# Fitting a nanobody to a mixed polar and aromatic site on a DUF5329 protein

This site on a DUF5329 domain-containing protein from Gammaproteobacteria mixes two kinds of chemistry. Its helices present tyrosines among lysines and aspartates, while its loops set a leucine among small polar side chains. A binder has to cover the nonpolar surfaces while offering partners to the polar groups it takes out of water.

Target sequence: MFLRVIKNALLLPFVLALSTQVFAVQSDEIKHLLAYVEATDCQYERNGKHHNGSEALAHIRKKYDYYQDDIQSAEDFIKYAATKSNLSGKHYKVHCDNQKSIKSSDWLKAELSAFRKAQN

Starting nanobody: DVQLVESGGGLVQPGGSLRLSCAASGRTFSVAIMGWFRQAPGKEREFIGAIDILEDITYYALSEKGRFTISRDNSKNTLYLQMNSLRPEDTAVYYCAATRYTGGMSEEFWDYWGQGTLVTVSS

Folding the sequences together gives this model.
Amino acid sequence: MFLRVIKNALLLPFVLALSTQVFAVQSDEIKHLLAYVEATDCQYERNGKHHNGSEALAHIRKKYDYYQDDIQSAEDFIKYAATKSNLSGKHYKVHCDNQKSIKSSDWLKAELSAFRKAQN
Amino acid sequence: DVQLVESGGGLVQPGGSLRLSCAASGRTFSVAIMGWFRQAPGKEREFIGAIDILEDITYYALSEKGRFTISRDNSKNTLYLQMNSLRPEDTAVYYCAATRYTGGMSEEFWDYWGQGTLVTVSS
Repeated sequence: MFLRVIKNALLLPFVLALSTQVFAVQSDEIKHLLAYVEATDCQYERNGKHHNGSEALAHIRKKYDYYQDDIQSAEDFIKYAATKSNLSGKHYKVHCDNQKSIKSSDWLKAELSAFRKAQN
Repeated sequence: DVQLVESGGGLVQPGGSLRLSCAASGRTFSVAIMGWFRQAPGKEREFIGAIDILEDITYYALSEKGRFTISRDNSKNTLYLQMNSLRPEDTAVYYCAATRYTGGMSEEFWDYWGQGTLVTVSS
């Protein structure tokens, strides 16, 4: 009886500590993606207009702040803040020198994968 | 938790102009996309256009070509539809709609709706 109570009490703090560690990892991934956008030399296309890295970052932060209650992972961040215009339905695109354009979502998913591999 | 009330409908002669208003109240900060639909007698509800303040864009349905202008006054939480060069075919109930997530041409993507305001274009 006494050992079971101690076990259950010890498990509750351990579960909470794991949850905060997962949140910190997800926050670091989102910070990395934001920095990756800001630092790009590519052109970010939104609704037919081209933007540099600083302008792209400003818009993505605006959507990130607006949807922050829906964003709990780097995948959610990409989905809600950096994938497409919700009104026009147009996917955001990235144009890098002498390369075929790619979707912003694919560009950021590739960077997220590389970042996760580098962490391990 | 968002209420929409349209106003400004009425009778207007062909070639005339009319400005519709949609007053939004409640949790208006939660709806960045607002738009207009209309429903003519015997027809399905038709998308006119919308504004997305997150994208700083206004999007119009292909059938609207330069006669209608959508604007939003964020300080008053009010959406407007300016209609010019009105034709009898523009006779419809006009609806204001709003959404947090996805807007578009299909009415099922819109979270909040007004009750509508009737516009009649007739001599």

Every structure and binding outcome here comes from prediction, with nothing measured. Residues are numbered sequentially along each chain, not by an antibody scheme. Each mutant is made from, and compared with, the best design so far.

## CDR1 and the helical tyrosines

The first mutant pairs T28L with A32P, and its predicted affinity is higher, so both are carried forward. Binder Ala32 rests against target Tyr66 and makes a backbone hydrogen bond to it; Pro32 keeps only the packing. Binder position 28 has no stable contact before or after. Proline may stiffen CDR1 in a useful shape, but the contacts do not explain the gain.

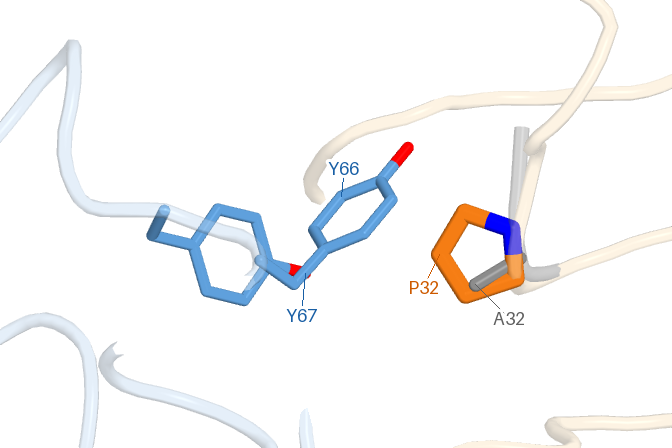
A32P beside target Tyr66 and Tyr67, with the old side chain gray, the new one orange and target residues blue. Each close-up shows one of several predicted models, with close polar atoms joined by dashes; some don't hold up in repeat predictions, and the text doesn't count them.

## CDR2 and the polar cluster

E55D with T102V is expected to hurt. Binder Glu55 hydrogen-bonds to target Asn47, His59 and Tyr92, forms a salt bridge with Lys63 and has a backbone bond to Arg46. The shorter Asp55 bonds to target His59, Ser85 and Tyr92 but gives up the other links. In CDR3, Val102 gains a backbone bond to target Asn86, while binder Tyr101 loses its own, along with its packing against target Asp70.

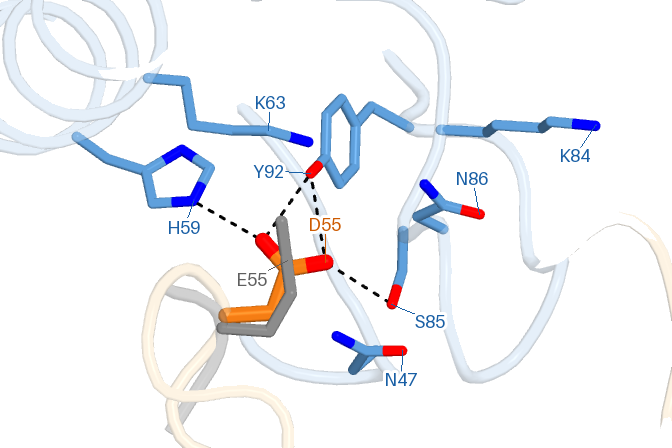
E55D among target Asn47, His59, Lys63, Ser85 and Tyr92.

With D52I and E55I, predicted affinity is far lower. Binder Asp52 lies against target Leu87 beforehand, but the mutant cannot be placed reliably, so its contacts are unknown. A likely cost is that isoleucine cannot replace the side-chain hydrogen bonds of binder Glu55.

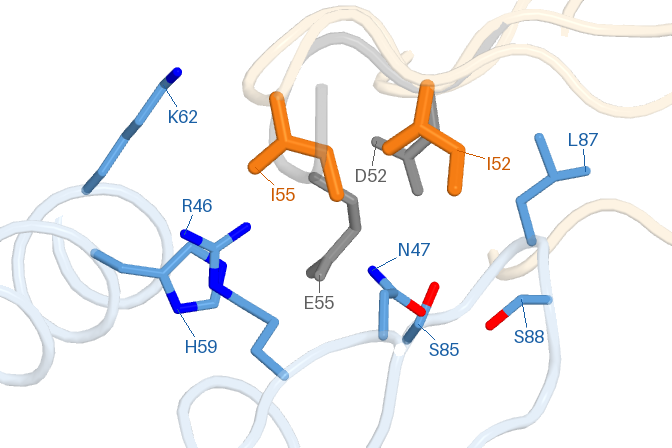
E55I and D52I laid onto the earlier design's pose, near target Asn47, His59 and Leu87.

E55D combined with D111K is computed to be favorable, and both are kept. This time binder Asp55 retains the bond to target Asn47 and the Lys63 salt bridge while also bonding to His59, Ser85 and Tyr92. Binder position 111, in CDR3, makes no lasting contact with either side chain. The opposite outcomes of the two E55D mutants show that the accompanying substitution matters.

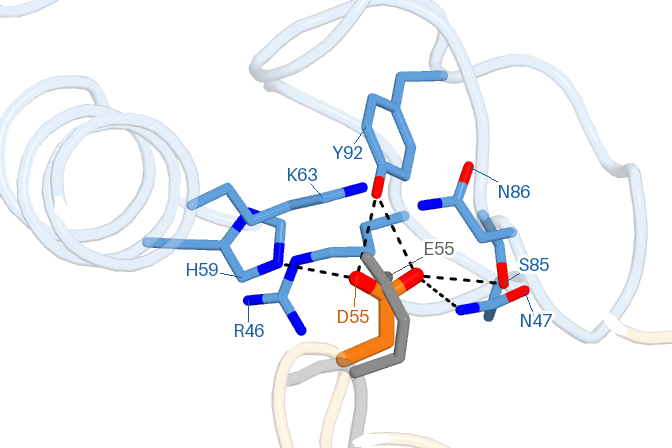
E55D with target Arg46, Asn47, His59, Lys63, Ser85 and Tyr92.

The D52F and D56Q mutant is predicted to bind much more weakly, and no trustworthy arrangement emerges for it. Phenylalanine may be too bulky where binder Asp52 meets target Leu87, and glutamine lacks the charge with which binder Asp56 pairs with target Lys62.

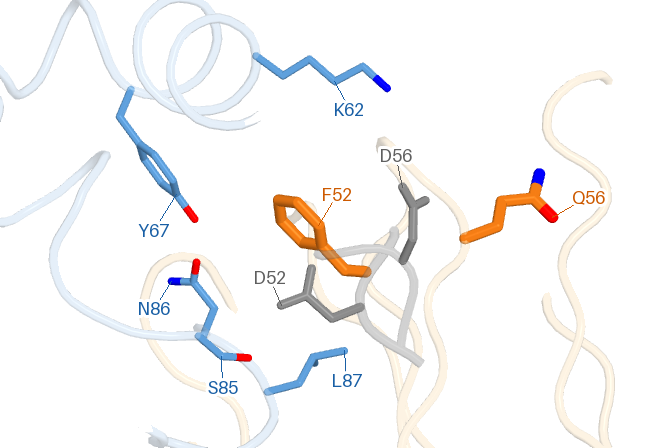
D52F and D56Q near target Lys62, Asn86 and Leu87.

## Across the helical face and the target's loops

P32L together with I51E makes the modelled interface deteriorate sharply. Binder Leu32 only grazes target Tyr66, where proline sits snugly, and binder Ser30 loses its backbone bond to that tyrosine. Position 51 in CDR2 remains marginal to target Leu87, so any cost of the new charge may arise within the nanobody.

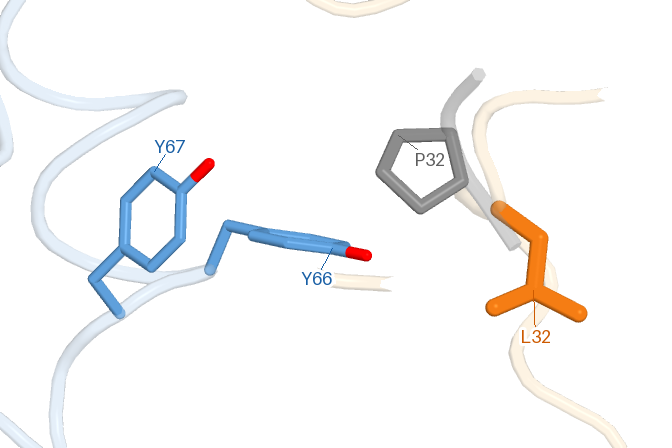
P32L beside target Tyr66 and Tyr67.

D55E with Y101H is computed to be unfavorable. Binder Glu55 regains the backbone bond to target Arg46 but loses the hydrogen bond to Ser85. In CDR3, His101 preserves the tyrosine's hydrogen bonds and its contact with target Tyr67 and Tyr80, but the smaller ring no longer leans on Asp70. Either loss could contribute.

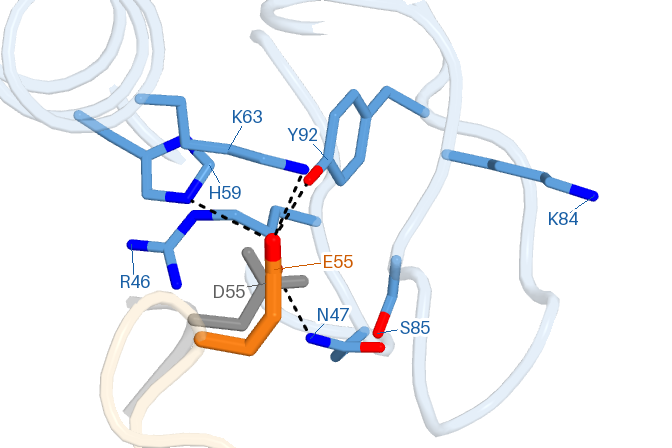
D55E among target Arg46, Asn47, His59, Lys63, Ser85 and Tyr92.

For I57T with Y59H, predicted affinity is much lower. Binder Ile57 and Tyr59 both cover target Leu87. The new histidine keeps that contact, whereas threonine holds only target Asn47, which suggests that the leucine needs more nonpolar cover. Binder Ser30, Asp55 and Tyr101 also lose hydrogen bonds, despite some new CDR3 contacts.

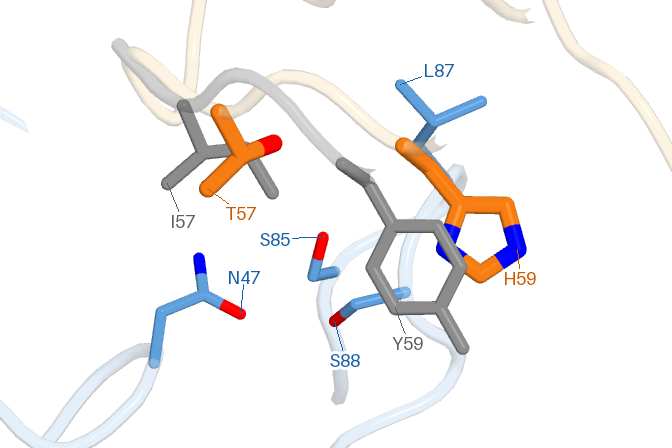
I57T and Y59H near target Asn47, Ser85, Leu87 and Ser88.

The I51H and F109Y mutant is predicted to bind more tightly and becomes the best design so far. Binder position 51 still only brushes target Leu87, and position 109 in CDR3 has no persistent contact, so the effect is probably indirect. Binder Phe29 now settles against target Asp65 and Tyr66, and binder Ile53 against Tyr66. This packing may outweigh the loss of binder Ser30's backbone bond and the salt bridges to target Lys62 and Lys63, as exposed ion pairs often contribute little in water.

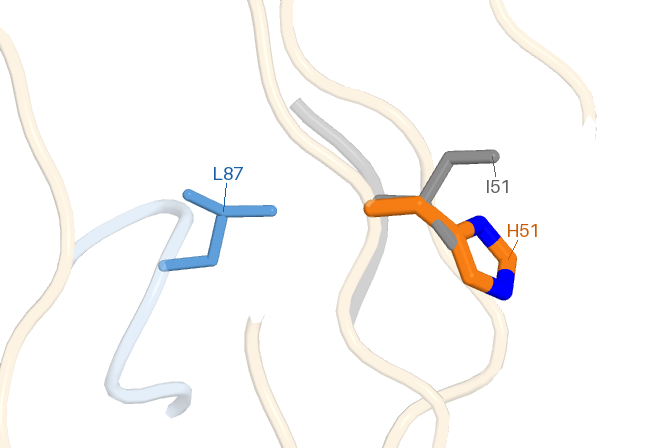
I51H beside target Leu87.

D55I with I57Y is expected to hurt badly, and the mutant's position on the target is uncertain. Isoleucine removes the carboxylate that bonds to target Asn47, His59, Ser85 and Tyr92. Tyrosine may also crowd the space that binder Ile57 fills beside target Asn47 and Leu87.

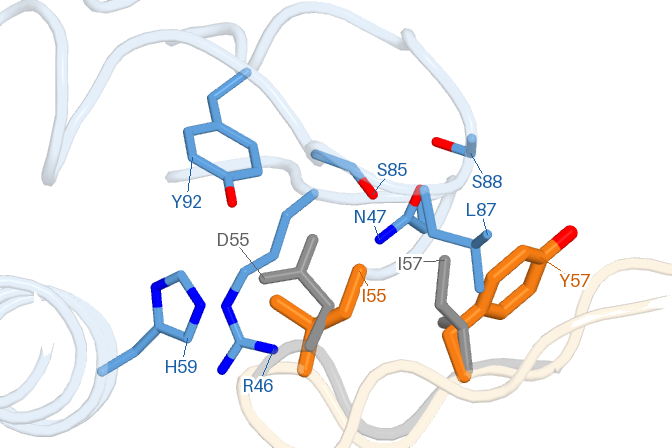
D55I and I57Y laid onto the earlier design's pose, near target Asn47, His59, Leu87 and Tyr92.

I33H with R100I is computed to be strongly unfavorable. Arg100 in CDR3 forms a salt bridge with target Asp70, bonds to the backbone of Tyr66 and lies along Tyr67; isoleucine keeps only a backbone bond to Tyr67. In CDR1, His33 scarcely reaches target Asn86, against which Ile33 fits closely. Binder Phe29 and Ile53 lose some packing too, and gains elsewhere, including the salt bridge to target Lys63, apparently do not compensate.

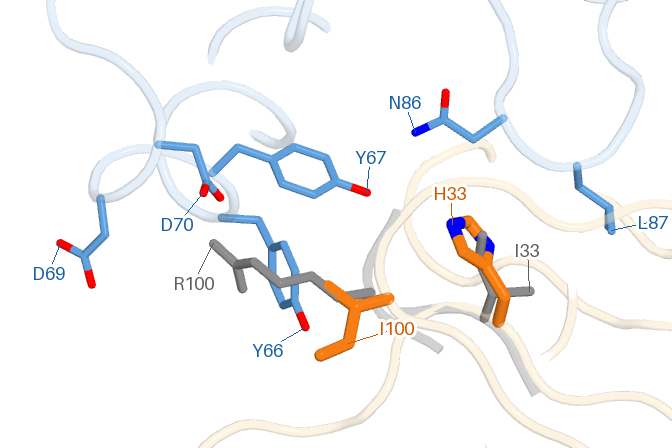
R100I and I33H with target Tyr66, Tyr67, Asp70 and Asn86.

## Around target Tyr66 and Leu87

P32A and H51I restore two starting residues, and predicted affinity is far lower. Their own contacts hardly change, but binder Phe29 leaves target Asp65 and Tyr66, and binder Ile53 loses its backbone bond to target Lys62. Regaining the salt bridge to target Lys63 does not rescue the mutant. Binder Pro32, His51 or both therefore seem to matter, perhaps by positioning their neighbors.

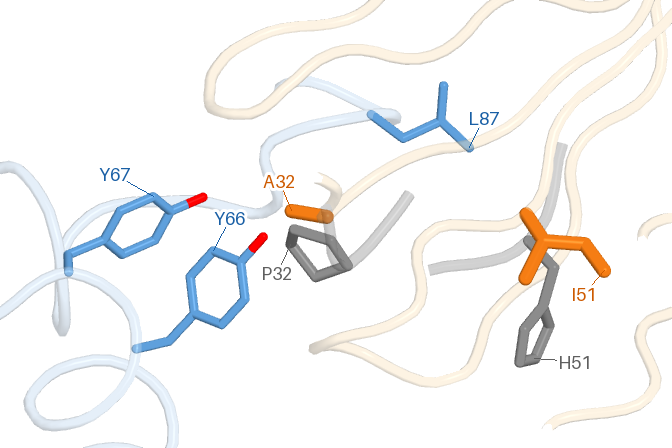
P32A and H51I near target Tyr66, Tyr67 and Leu87.

The modelled interface deteriorates greatly with A50S and D55E. The more polar binder Ser50 largely loses alanine's contact with target Leu87. Binder Glu55 forms salt bridges with target Arg46 and Lys63 but again lacks the Ser85 hydrogen bond. Binder Arg27 pairs with target Asp69, while binder Phe29 and Ile57 lose some packing. Added ion pairs look like a poor trade for close fit.

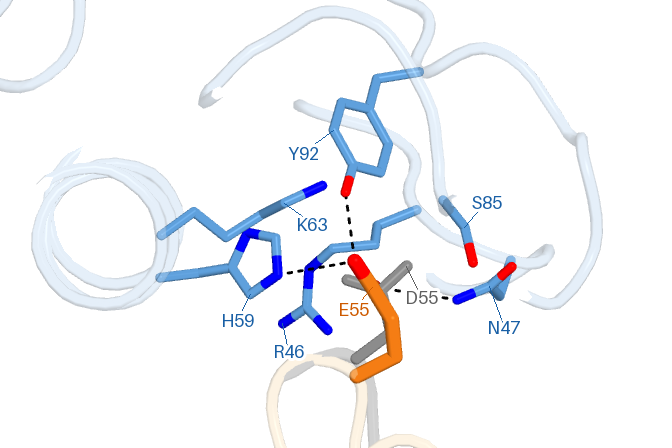
D55E with target Arg46, Asn47, His59, Lys63, Ser85 and Tyr92.

The F29I and G103L mutant is predicted to bind more weakly. Binder Ile29 keeps target Tyr66 but misses Asp65, which the broader aromatic ring reaches. Binder Leu103 gains packing against target Lys84 and Asn86 but loses glycine's backbone-to-backbone bond with Asn86, which may depend on glycine's conformational freedom.

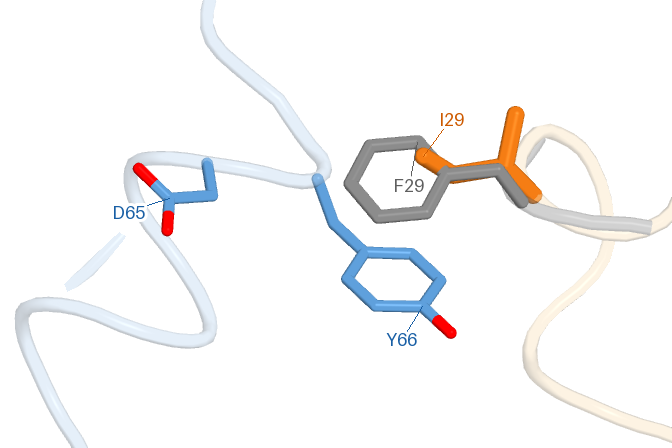
F29I beside target Asp65 and Tyr66.

D52T with I53L is expected to hurt severely. Binder Thr52 stays against target Leu87 and adds a hydrogen bond to Asn86. Binder Leu53 keeps the backbone bond to target Lys62 but no longer covers Tyr66, and binder Phe29, Asp55 and Ile57 also lose contacts. Altered branching at these adjacent positions may reshape CDR2.

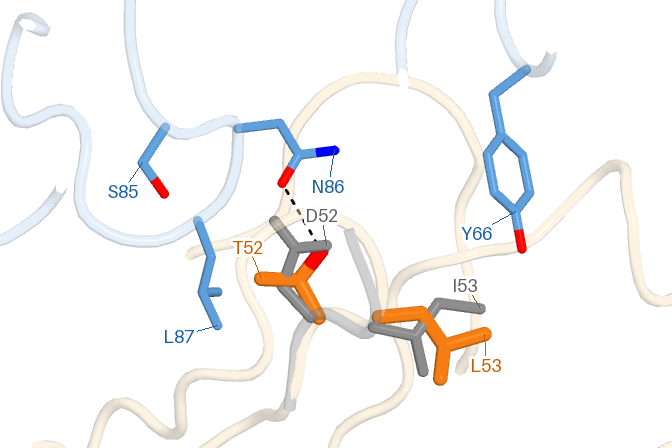
D52T and I53L near target Tyr66, Ser85, Asn86 and Leu87.

P32L with D55I gives much lower predicted affinity, with no dependable model of the complex. The substitutions replace both the proline against target Tyr66 and the carboxylate in the polar cluster. Every mutant with isoleucine at binder position 55 shares this uncertain placement, which points to a need for the acid, although that substitution is never made alone.

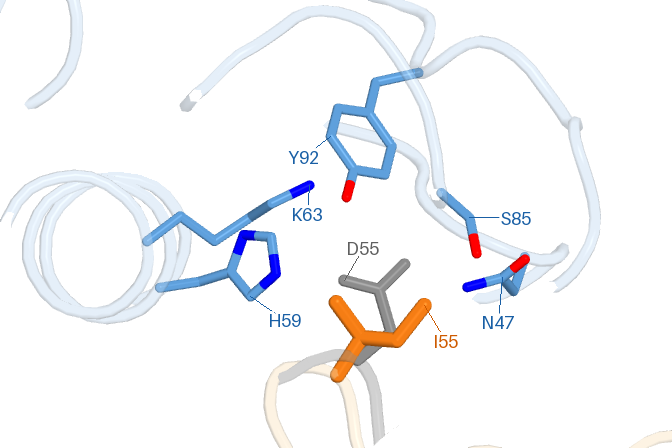
D55I laid onto the earlier design's pose, among target Asn47, His59, Lys63, Ser85 and Tyr92.

## The whole interface

The best design overall carries T28L, A32P, I51H, E55D, F109Y and D111K. Its predicted affinity is far higher than that of the starting nanobody, and its interface is modelled with confidence.

Final nanobody: DVQLVESGGGLVQPGGSLRLSCAASGRLFSVPIMGWFRQAPGKEREFIGAHDILDDITYYALSEKGRFTISRDNSKNTLYLQMNSLRPEDTAVYYCAATRYTGGMSEEYWKYWGQGTLVTVSS

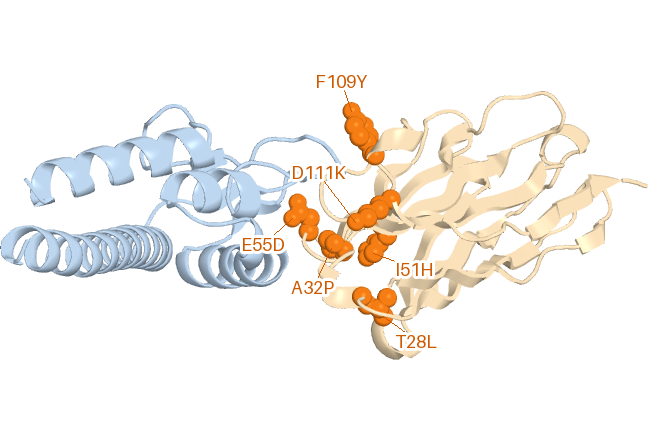
The final complex, with the target pale blue, the binder pale orange and side chains that differ from the start as orange spheres.

Because the substitutions come in pairs, preferences at single positions are inferences. The predictions favor a carboxylate at binder position 55, probably aspartate, facing target Asn47, His59, Ser85 and Tyr92. They favor close nonpolar cover of target Tyr66 by binder Phe29, Pro32, Ile53 and Leu54. Around target Leu87, the favored binder set is a small Ala50, a compact Asp52, a hydrophobic Ile57 and an aromatic Tyr59, with His51 as possible indirect support.

In CDR3, the predictions favor a positive Arg100 and an aromatic, hydrogen-bonding Tyr101 at target Asp70. Target Asn86 is met by the backbone of binder Gly103 and the aliphatic Ile33. The models argue against a hydrophobe at binder position 55, added bulk at 32 or 52, polar replacements around target Leu87, and extra salt bridges bought at the expense of packing.